Single changes to a minibinder against LptC

The starting design was a 69-residue minibinder modelled along an exposed strand edge of LptC, the periplasmic protein of the LPS export ABC transporter, from a Gemmatimonadota bacterium. All structures were generated by a model and all binding effects were predicted from them; nothing was measured.

Target sequence: MATNQTLVAPMLAAGIFLAACTDSAPRMVVDPELEAIEADYIIFGLTDYLTRFGIREAIVEADTALVFSDSTVVLLRGNVKLTAYNEELGTEKAVVTSDRGRLESSTNELLAEGNAILLIQADGRRIESYELRYVPDDNRIRSDSAAVMYDGDAIIEGTSFTSDLNFERVVIQNARTRGGSVNF

Starting binder sequence: MEEHSDVFRIVRALAELFQEQNIHKVFINQLPDHILIPIRYKNPDGKTYTADEYIFDKETGKLTPLPPR

Co-folded model of the target and the binder:
């Protein structure tokens, strides 16, 4: 009757139902800090694919997502990252990072808040603001707050920022330039 | 918008399964091979507890209940 002792190792290859891991699997401890989180669904390690007609528009990541049953707004907390794609080529065109976010799931609009940074992949220009708003329906990314653009050695500061999502017209309002070199 | 993310597929499935239950809150904890989903309930007196817990197998796409604690 020694056949049972040797079967443990190969059983995982046979598509066995997961009954074997139920009693020994780690369970999540819900302490008072976790219970105090005000949301209906709490997701740890969010990755969400935003697509339109089968084409990848963006990927959104966060350490934590807070979902409410009667709301289309998803709150994002910790290491928020949006990667925007060129729909035709499937390549990354921009990355937005922040400490927090609000994702409107009905429009794919993201408000990135707290140390918000836009990196434009094509040329390495970087825009920093307290907040950045990604508005795909308007083909816009903007900030109504003070913004700083790093463009090579140049530092361009202004009272607001707007750009199209191909970064063909990047505008810093009331711009002041410091640093950088004059190039031809 | 229904994404291909396993997480939002799970949220939709749970919302459909529990739409008339007294669910207080759901945690969705992503782990390397599976997703662990404790479901919190709240009594009328305000005490909270976990009575149902699910595991989502990322390879098979199956949502399976765990035994009670």
């Amino acid at each position: 009757m020694a056949t049972n002792q040797t079967l443990v190792a190969p059983m995982l290859a046979a598509g066995i139902f997961l009954a074997a891991c139920t009693d020994s699997a780690p369970r999540m401890v819900v302490d008072p800090e976790l219970e105090a989180i005000e949301a209906d669904y709490i997701i740890f390690g969010l990755t969400d694919y935003l697509t339109r007609f089968g084409i990848r528009e963006a990927i959104v990541e966060a350490d934590t997502a807070l979902v409410f049953s009667d709301s289309t707004v998803v709150l994002l907390r910790g290491n928020v990252k949006l990667t925007a794609y060129n729909e035709e080529l499937g390549t990354e065109k921009a990355v937005v990072t922040s400490d927090r976010g609000r994702l409107e799931s009905s429009t794919n609009e993201l408000l990135a808040e707290g140390n918000a940074i836009l990196l434009i992949q094509a040329d390495g220009r970087r825009i920093e603001s307290y907040e950045l708003r990604y508005v795909p329906d308007d083909n816009r990314i903007r900030s109504d707050s003070a913004a700083v653009m790093y463009d090579g050695d140049a530092i361009i500061e202004g009272t607001s920022f707007t750009s199209d999502l191909n970064f063909e017209r990047v505008v810093i309002q009331n711009a002041r330039t410091r640093g950088g070199s004059v190039n031809f | 918008m229904e994404e291909h993310s396993d997480v939002f597929r799970i949220v939709r499935a749970l919302a459909e399964l529990f739409q008339e239950q007294n669910i207080h809150k759901v945690f969705i904890n992503q782990l390397p091979d599976h997703i662990l989903i404790p479901i919190r309930y709240k009594n009328p007196d305000g005490k909270t507890y976990t009575a149902d817990e699910y595991i989502f197998d990322k390879e098979t796409g199956k949502l399976t209940p765990l035994p009670p604690r």

The binder's first strand paired with target residues Asp40 to Phe44 through the backbones of Val26 and Ile28. On one face of this shared sheet, the binder's helix lay over target Tyr41, Ile43 and Leu46. On the other, binder Phe27 rested among target Met28, Val30, Leu34, Ile42 and Phe44. The binder's later strands and tail reached target Glu35 and the loop bearing Arg27. Each round made one change to the parent, meaning the best design up to that point.

Round 1. The change p.Arg40Met replaced a binder arginine that lay against target Val30 and formed a salt bridge with Glu35. The variant was predicted to bind more loosely than the parent. Methionine touched Glu35 but could not pair with its charge. The binder shifted, and its His24 and Lys25 lost hydrogen bonds to that glutamate, suggesting that the salt bridge had helped to position this edge.

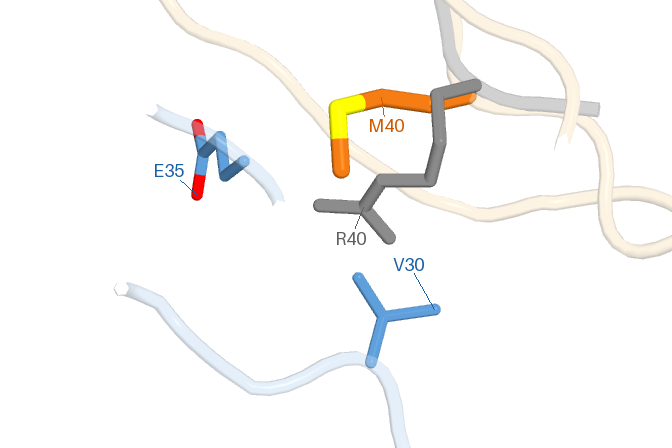
The p.Arg40Met change beside target Val30 and Glu35, with the old side chain gray, the new one orange and target residues blue. Throughout, dashed lines are the polar contacts of just the one model drawn; a bond that most other predictions lack is treated as absent in the text.

Round 2. In p.Val26Ala, the old residue had paired its backbone with target Asp40 and Ile42 while touching Tyr41. The substitution reduced predicted affinity. Alanine kept these contacts, but the binder moved and its Arg69 lost a hydrogen bond to target Met28. The branched valine, well suited to strands, probably seated the pairing better.

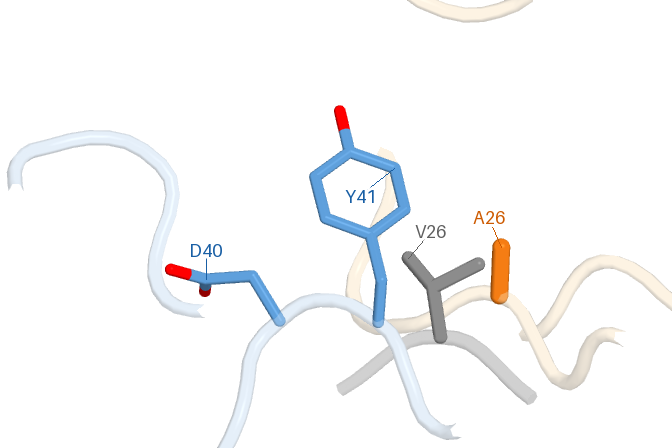
The p.Val26Ala change with target Asp40 and Tyr41.

Round 3. The change p.Glu53Asn altered the binder's salt-bridge partner for target Arg27. It gave a far worse binder in the prediction. The variant could not be placed reliably, so its contacts were unknown. A shorter, neutral amide presumably could not hold the arginine as the carboxylate had.

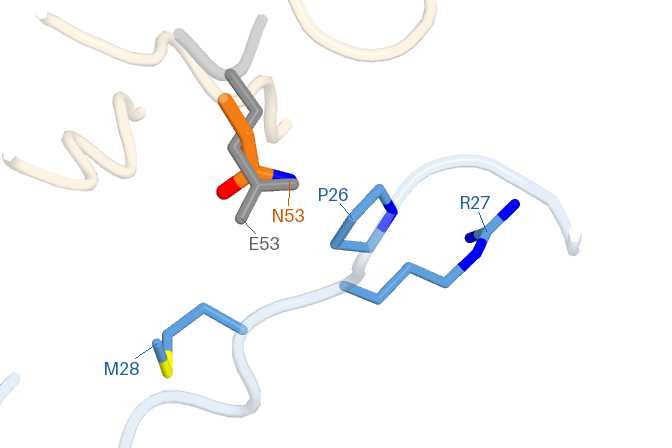
The p.Glu53Asn change near target Pro26, Arg27 and Met28.

Round 4. In p.Leu66Trp, the old leucine in the binder's tail had rested against target Arg27. The variant was expected to bind far more loosely than the parent. No trustworthy arrangement of the complex emerged. Leucine may have fitted the nonpolar stem of the arginine in a way that the broad, rigid indole could not.

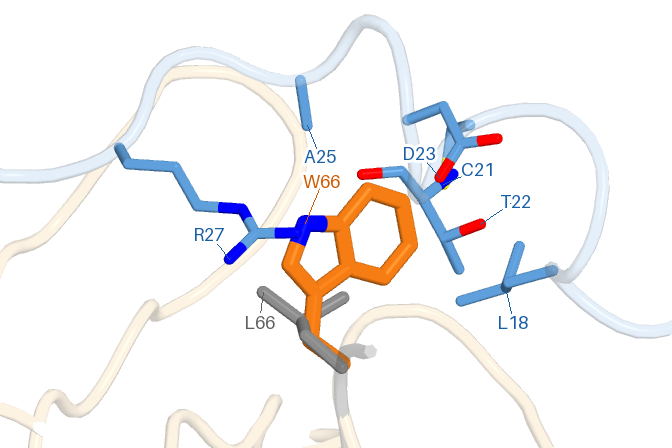
The p.Leu66Trp variant laid onto the parent's pose, with target Leu18, Cys21, Thr22, Asp23, Ala25 and Arg27.

Round 5. The change p.Phe8Lys replaced a ring on the binder's helix that had covered target Leu46 and Asp48. The substitution lowered computed affinity. Lysine only grazed target Ser105 and formed no salt bridge with Asp48, while binder Gln30 lost its hydrogen bond to target Gly45. This patch appeared to favor nonpolar cover over a complementary charge.

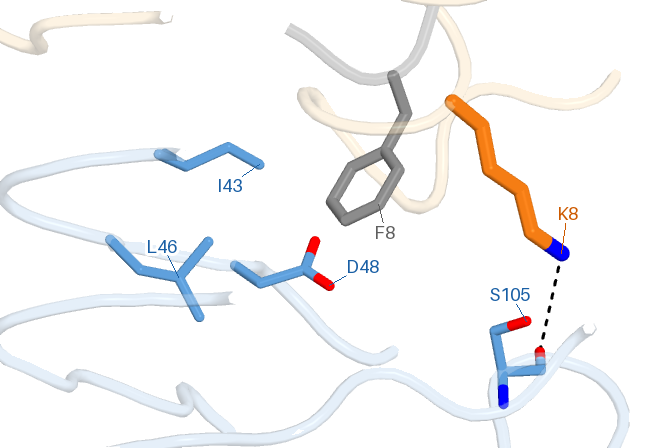
The p.Phe8Lys change with target Ile43, Leu46, Asp48 and Ser105.

Round 6. In p.Val11Gly, the old helix residue had leaned on target Tyr41. The prediction was a worse binder. Glycine made no lasting contact, the binder shifted, and the bond from its Gln30 to target Gly45 was again lost. Removing the side chain likely left a gap at the tyrosine and may also have loosened the helix.

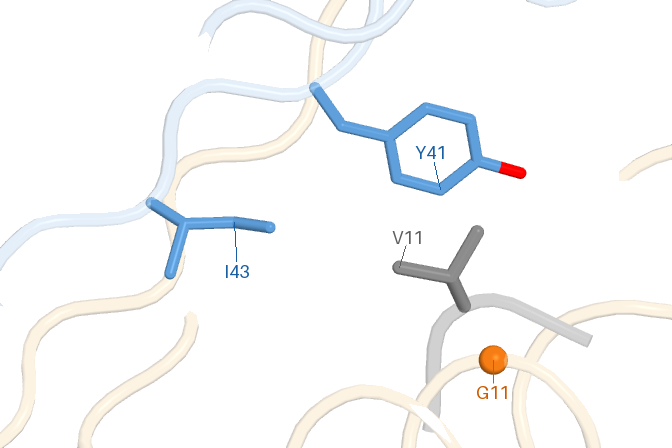
The p.Val11Gly change with target Tyr41 and Ile43.

Round 7. The change p.Leu66Val returned to the binder leucine lying against target Arg27. Modelled binding was far looser than for the parent. Once more, the complex had no dependable geometry to inspect. Since both a larger and a smaller nonpolar residue fared badly, the site seemed to require leucine's particular reach and shape.

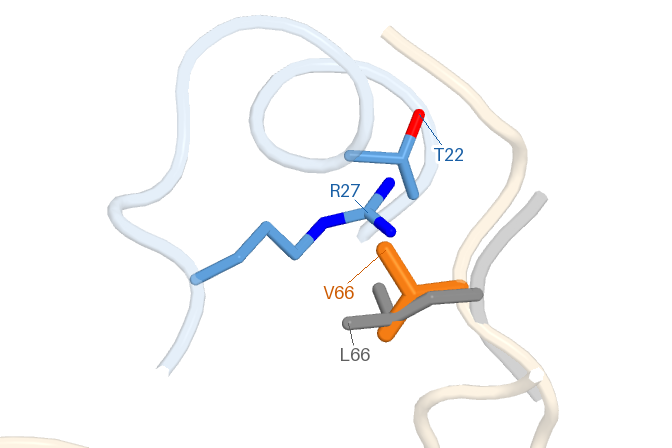
The p.Leu66Val variant laid onto the parent's pose, with target Thr22 and Arg27.

Round 8. In p.Ile28Leu, the old binder residue had paired its backbone with target Ile42 and Phe44 and touched Ile43. The substitution enhanced predicted affinity, and the variant became the parent. Leucine kept those contacts and also reached Tyr41. Branching one carbon farther from the backbone probably let it span the two neighboring side chains on this face of the target strand.

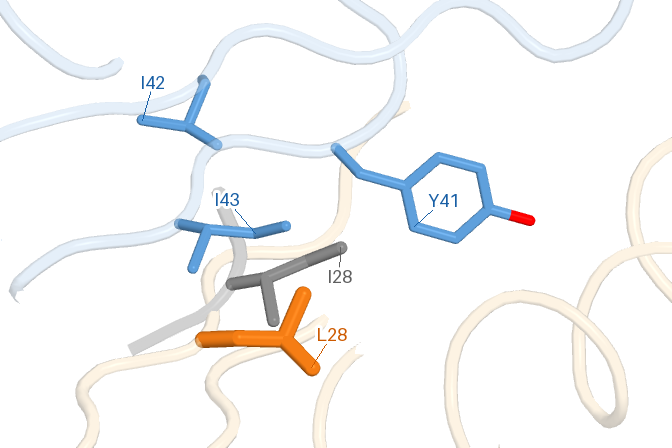
The p.Ile28Leu change with target Tyr41, Ile42 and Ile43.

Round 9. The change p.Pro38Leu replaced a proline in the binder's second strand that touched target Met28 and Val30 in the new parent. It gave a better binder in the prediction and was carried forward alongside Leu28. Leucine touched only Met28, and binder Lys25 left target Ile42, so the contacts did not explain the gain. Possibly the strand benefited from the backbone amide hydrogen and freedom that proline lacks.

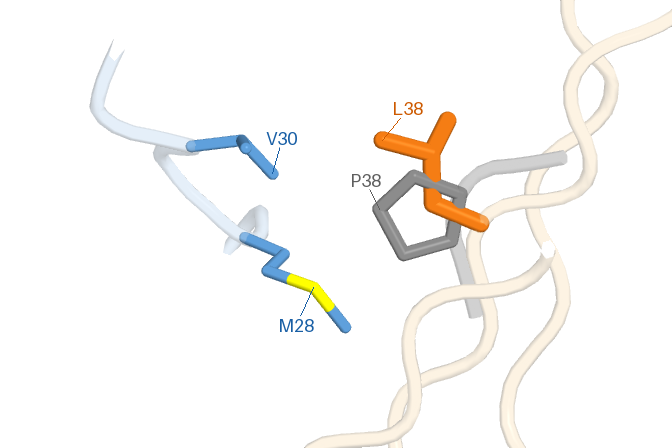
The p.Pro38Leu change with target Met28 and Val30.

Round 10. In p.Phe27Tyr, the old binder ring had sat among target Met28, Val30, Leu34, Glu35, Ile42 and Phe44. Predicted binding was on par with the parent, which was retained. Tyrosine kept the nonpolar contacts and hydrogen-bonded to Glu35, while binder Lys25 traded a bond to target Ala39 for one to Leu34. The shared ring probably did most of the work, since an exposed hydrogen bond often barely repays the water it displaces.

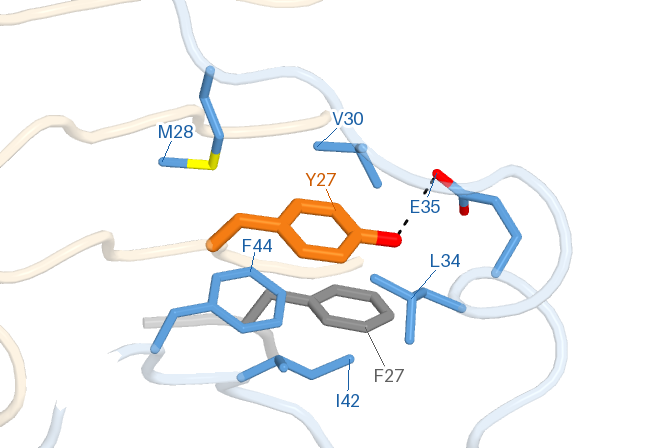
The p.Phe27Tyr change among target Met28, Val30, Leu34, Glu35, Ile42 and Phe44.

Round 11. The change p.Ala51Asp affected a residue in the binder's third strand that had no persistent target contact. The substitution was neutral for computed affinity and was not kept. Aspartate likewise stayed clear of the target, although binder His24 gained a hydrogen bond to target Glu35. The position apparently lay too far from the interface for the charge to matter.

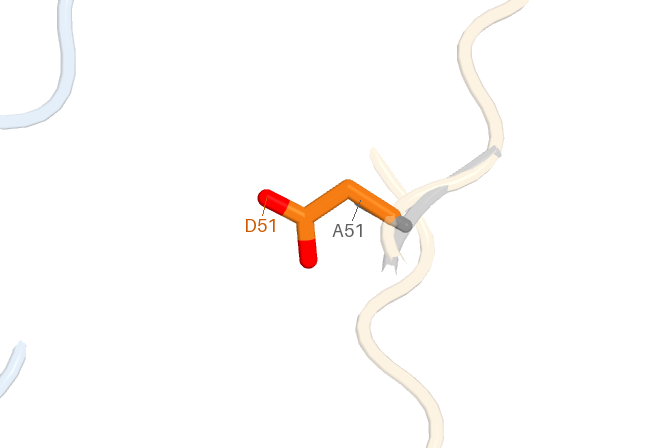
The p.Ala51Asp change, with the old binder laid onto the new pose and no target residue close enough to draw.

Round 12. In p.Phe18Arg, the old helix residue had lain against target Asp40 and Tyr41. No real change in binding was predicted, and the parent stood. Arginine formed a salt bridge with Asp40, but neither it nor binder Leu14 now touched Tyr41, and binder Lys25 lost its bond to target Ala39. The charge pair seemed roughly to offset these losses.

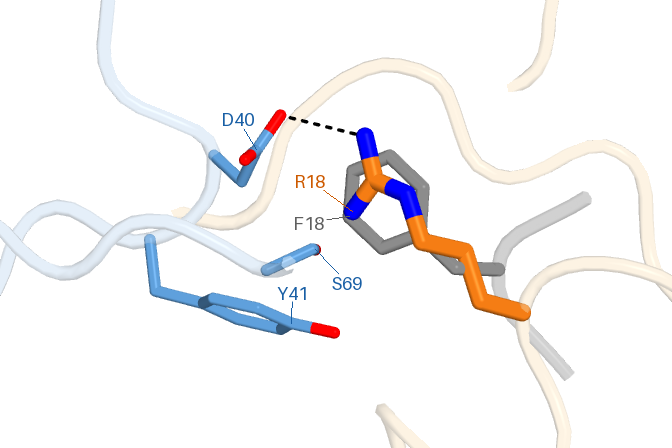
The p.Phe18Arg change with target Asp40, Tyr41 and Ser69.

Round 13. The change p.Val26His revisited the binder valine that paired with target Asp40 and Ile42 and touched Tyr41. The variant was expected to bind more loosely than the parent. Histidine kept these contacts and added a hydrogen bond to the Asp40 backbone, but binder Phe18 lost both Asp40 and Tyr41. The ring may have crowded the helix; taken with alanine, it suggested that valine's size and shape suited this position.

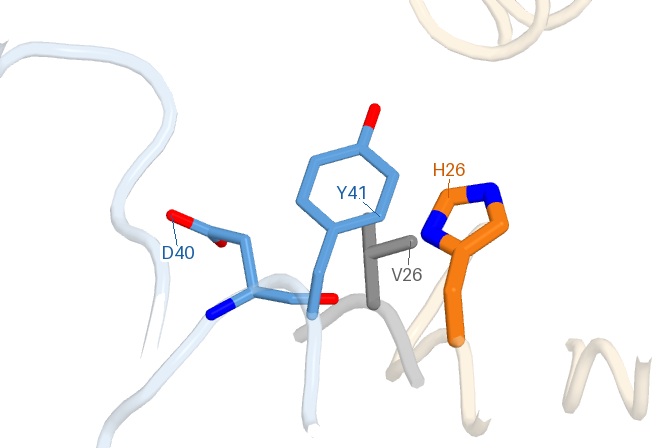
The p.Val26His change with target Asp40 and Tyr41.

Round 14. In p.Ala15Val, the old helix residue had hydrogen-bonded through its backbone to target Tyr41. The substitution reduced modelled affinity. Valine touched the tyrosine but lost that bond, and binder Phe18 again came away from target Asp40 and Tyr41. The added bulk probably prevented the helix from approaching closely.

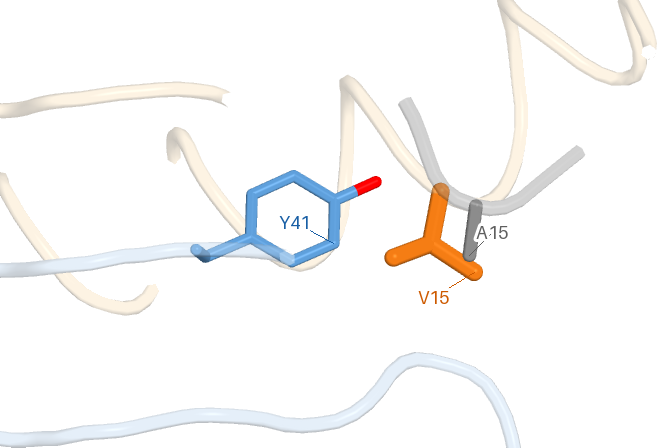
The p.Ala15Val change with target Tyr41.

Round 15. The change p.Leu28Ala shortened the binder leucine that spanned target Tyr41 and Ile43 from within the paired strand. The prediction was a far worse binder. Alanine preserved the backbone pairing and touched Ile43, but not Tyr41. Binder Ala15, Phe18 and Leu38 also lost contacts with target Tyr41, Asp40 and Met28, respectively. A large nonpolar side chain here appeared to support packing well beyond its own site.

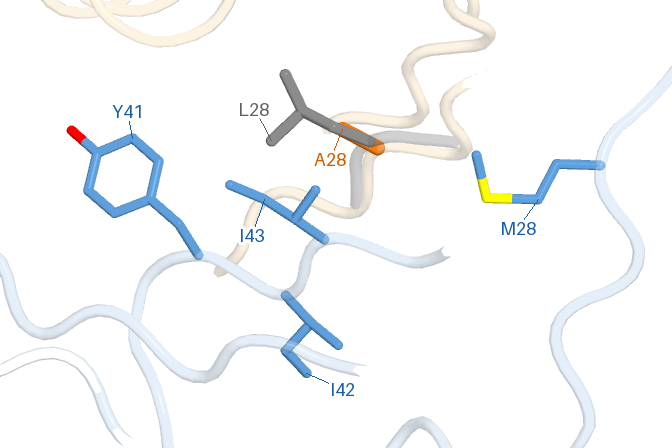
The p.Leu28Ala change with target Met28, Tyr41, Ile42 and Ile43.

Round 16. In p.Leu38Met, the old binder residue had rested on target Met28. Computed binding was about level with the parent, so leucine stayed. Methionine touched target Val30 instead, and binder Lys25 lost its bond to target Glu35. Either nonpolar side chain seemed adequate, consistent with the earlier gain having come from removing proline.

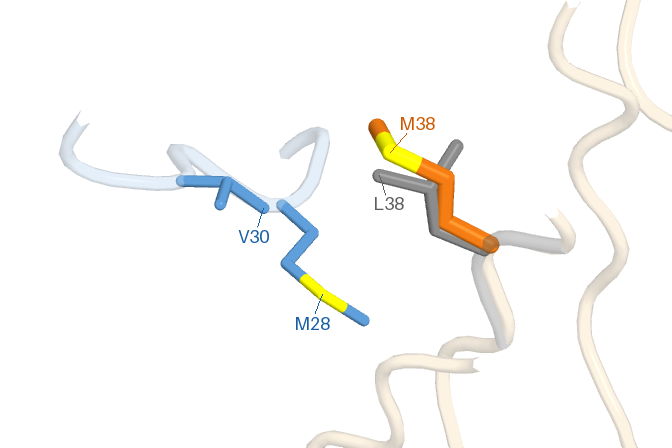
The p.Leu38Met change with target Met28 and Val30.

Round 17. The change p.Lys25His replaced a binder lysine that hydrogen-bonded to the backbones of target Glu35, Ile37 and Ala39. The substitution lowered predicted affinity. Histidine kept only the Ile37 bond, and the binder shifted, its Phe18, Phe27 and Arg69 losing contact with target Asp40, Leu34 and Arg27, respectively. Lysine's long, charged arm was probably better able to engage the carbonyls clustered at the end of the target's short helix.

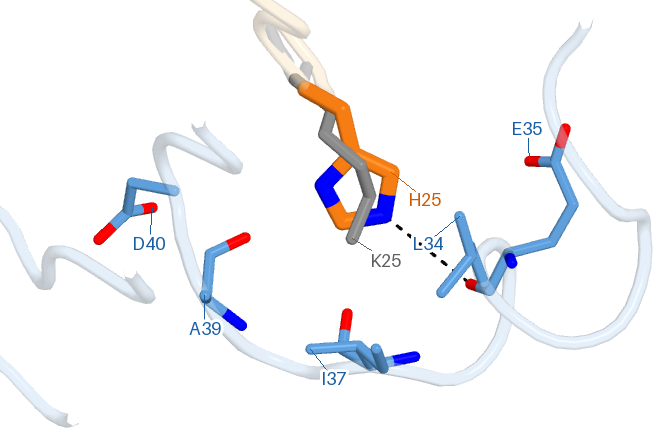
The p.Lys25His change, with the old binder laid onto the new pose, near target Leu34, Glu35, Ile37, Ala39 and Asp40.

The best design overall carried p.Ile28Leu and p.Pro38Leu. It had a confidently modelled interface and was predicted to bind far better than the starting design.

Final binder sequence: MEEHSDVFRIVRALAELFQEQNIHKVFLNQLPDHILILIRYKNPDGKTYTADEYIFDKETGKLTPLPPR

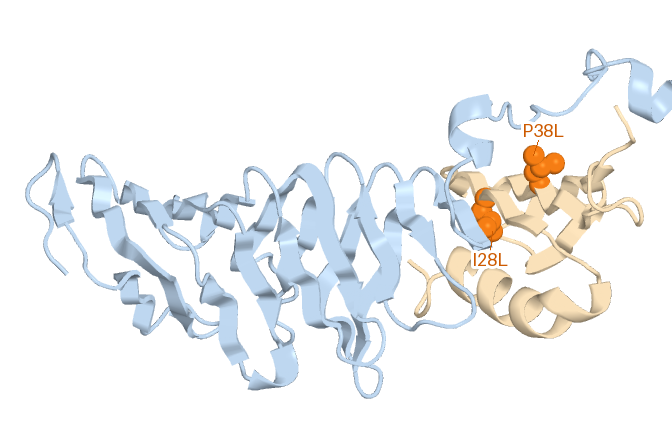
The final complex, with the target pale blue, the binder pale orange and the side chains that differ from the start as orange spheres.

For this target, the predictions favored a binder strand paired with target Asp40 to Phe44 and closely packed on both faces. Over target Tyr41 and Ile43, they favored binder Leu28, a compact branched Val26 and nonpolar Val11, with a small Ala15 letting the helix approach. Binder Phe8 covered target Leu46. On the opposite face, phenylalanine or tyrosine served at binder position 27, and leucine or methionine was preferable to proline at 38.

At the edges, the predictions favored binder Glu53 and Leu66 together on target Arg27, Arg40 opposite target Glu35, and Lys25 at the target's backbone carbonyls. Binder positions 18 and 51 tolerated the charged residues tried. The changes to avoid were neutralizing either salt bridge, resizing binder Leu66 or Val26, shrinking Leu28 or Val11, enlarging Ala15, shortening Lys25 and placing a charge at position 8. An extra hydrogen bond or salt bridge brought no predicted gain when other contacts were given up for it.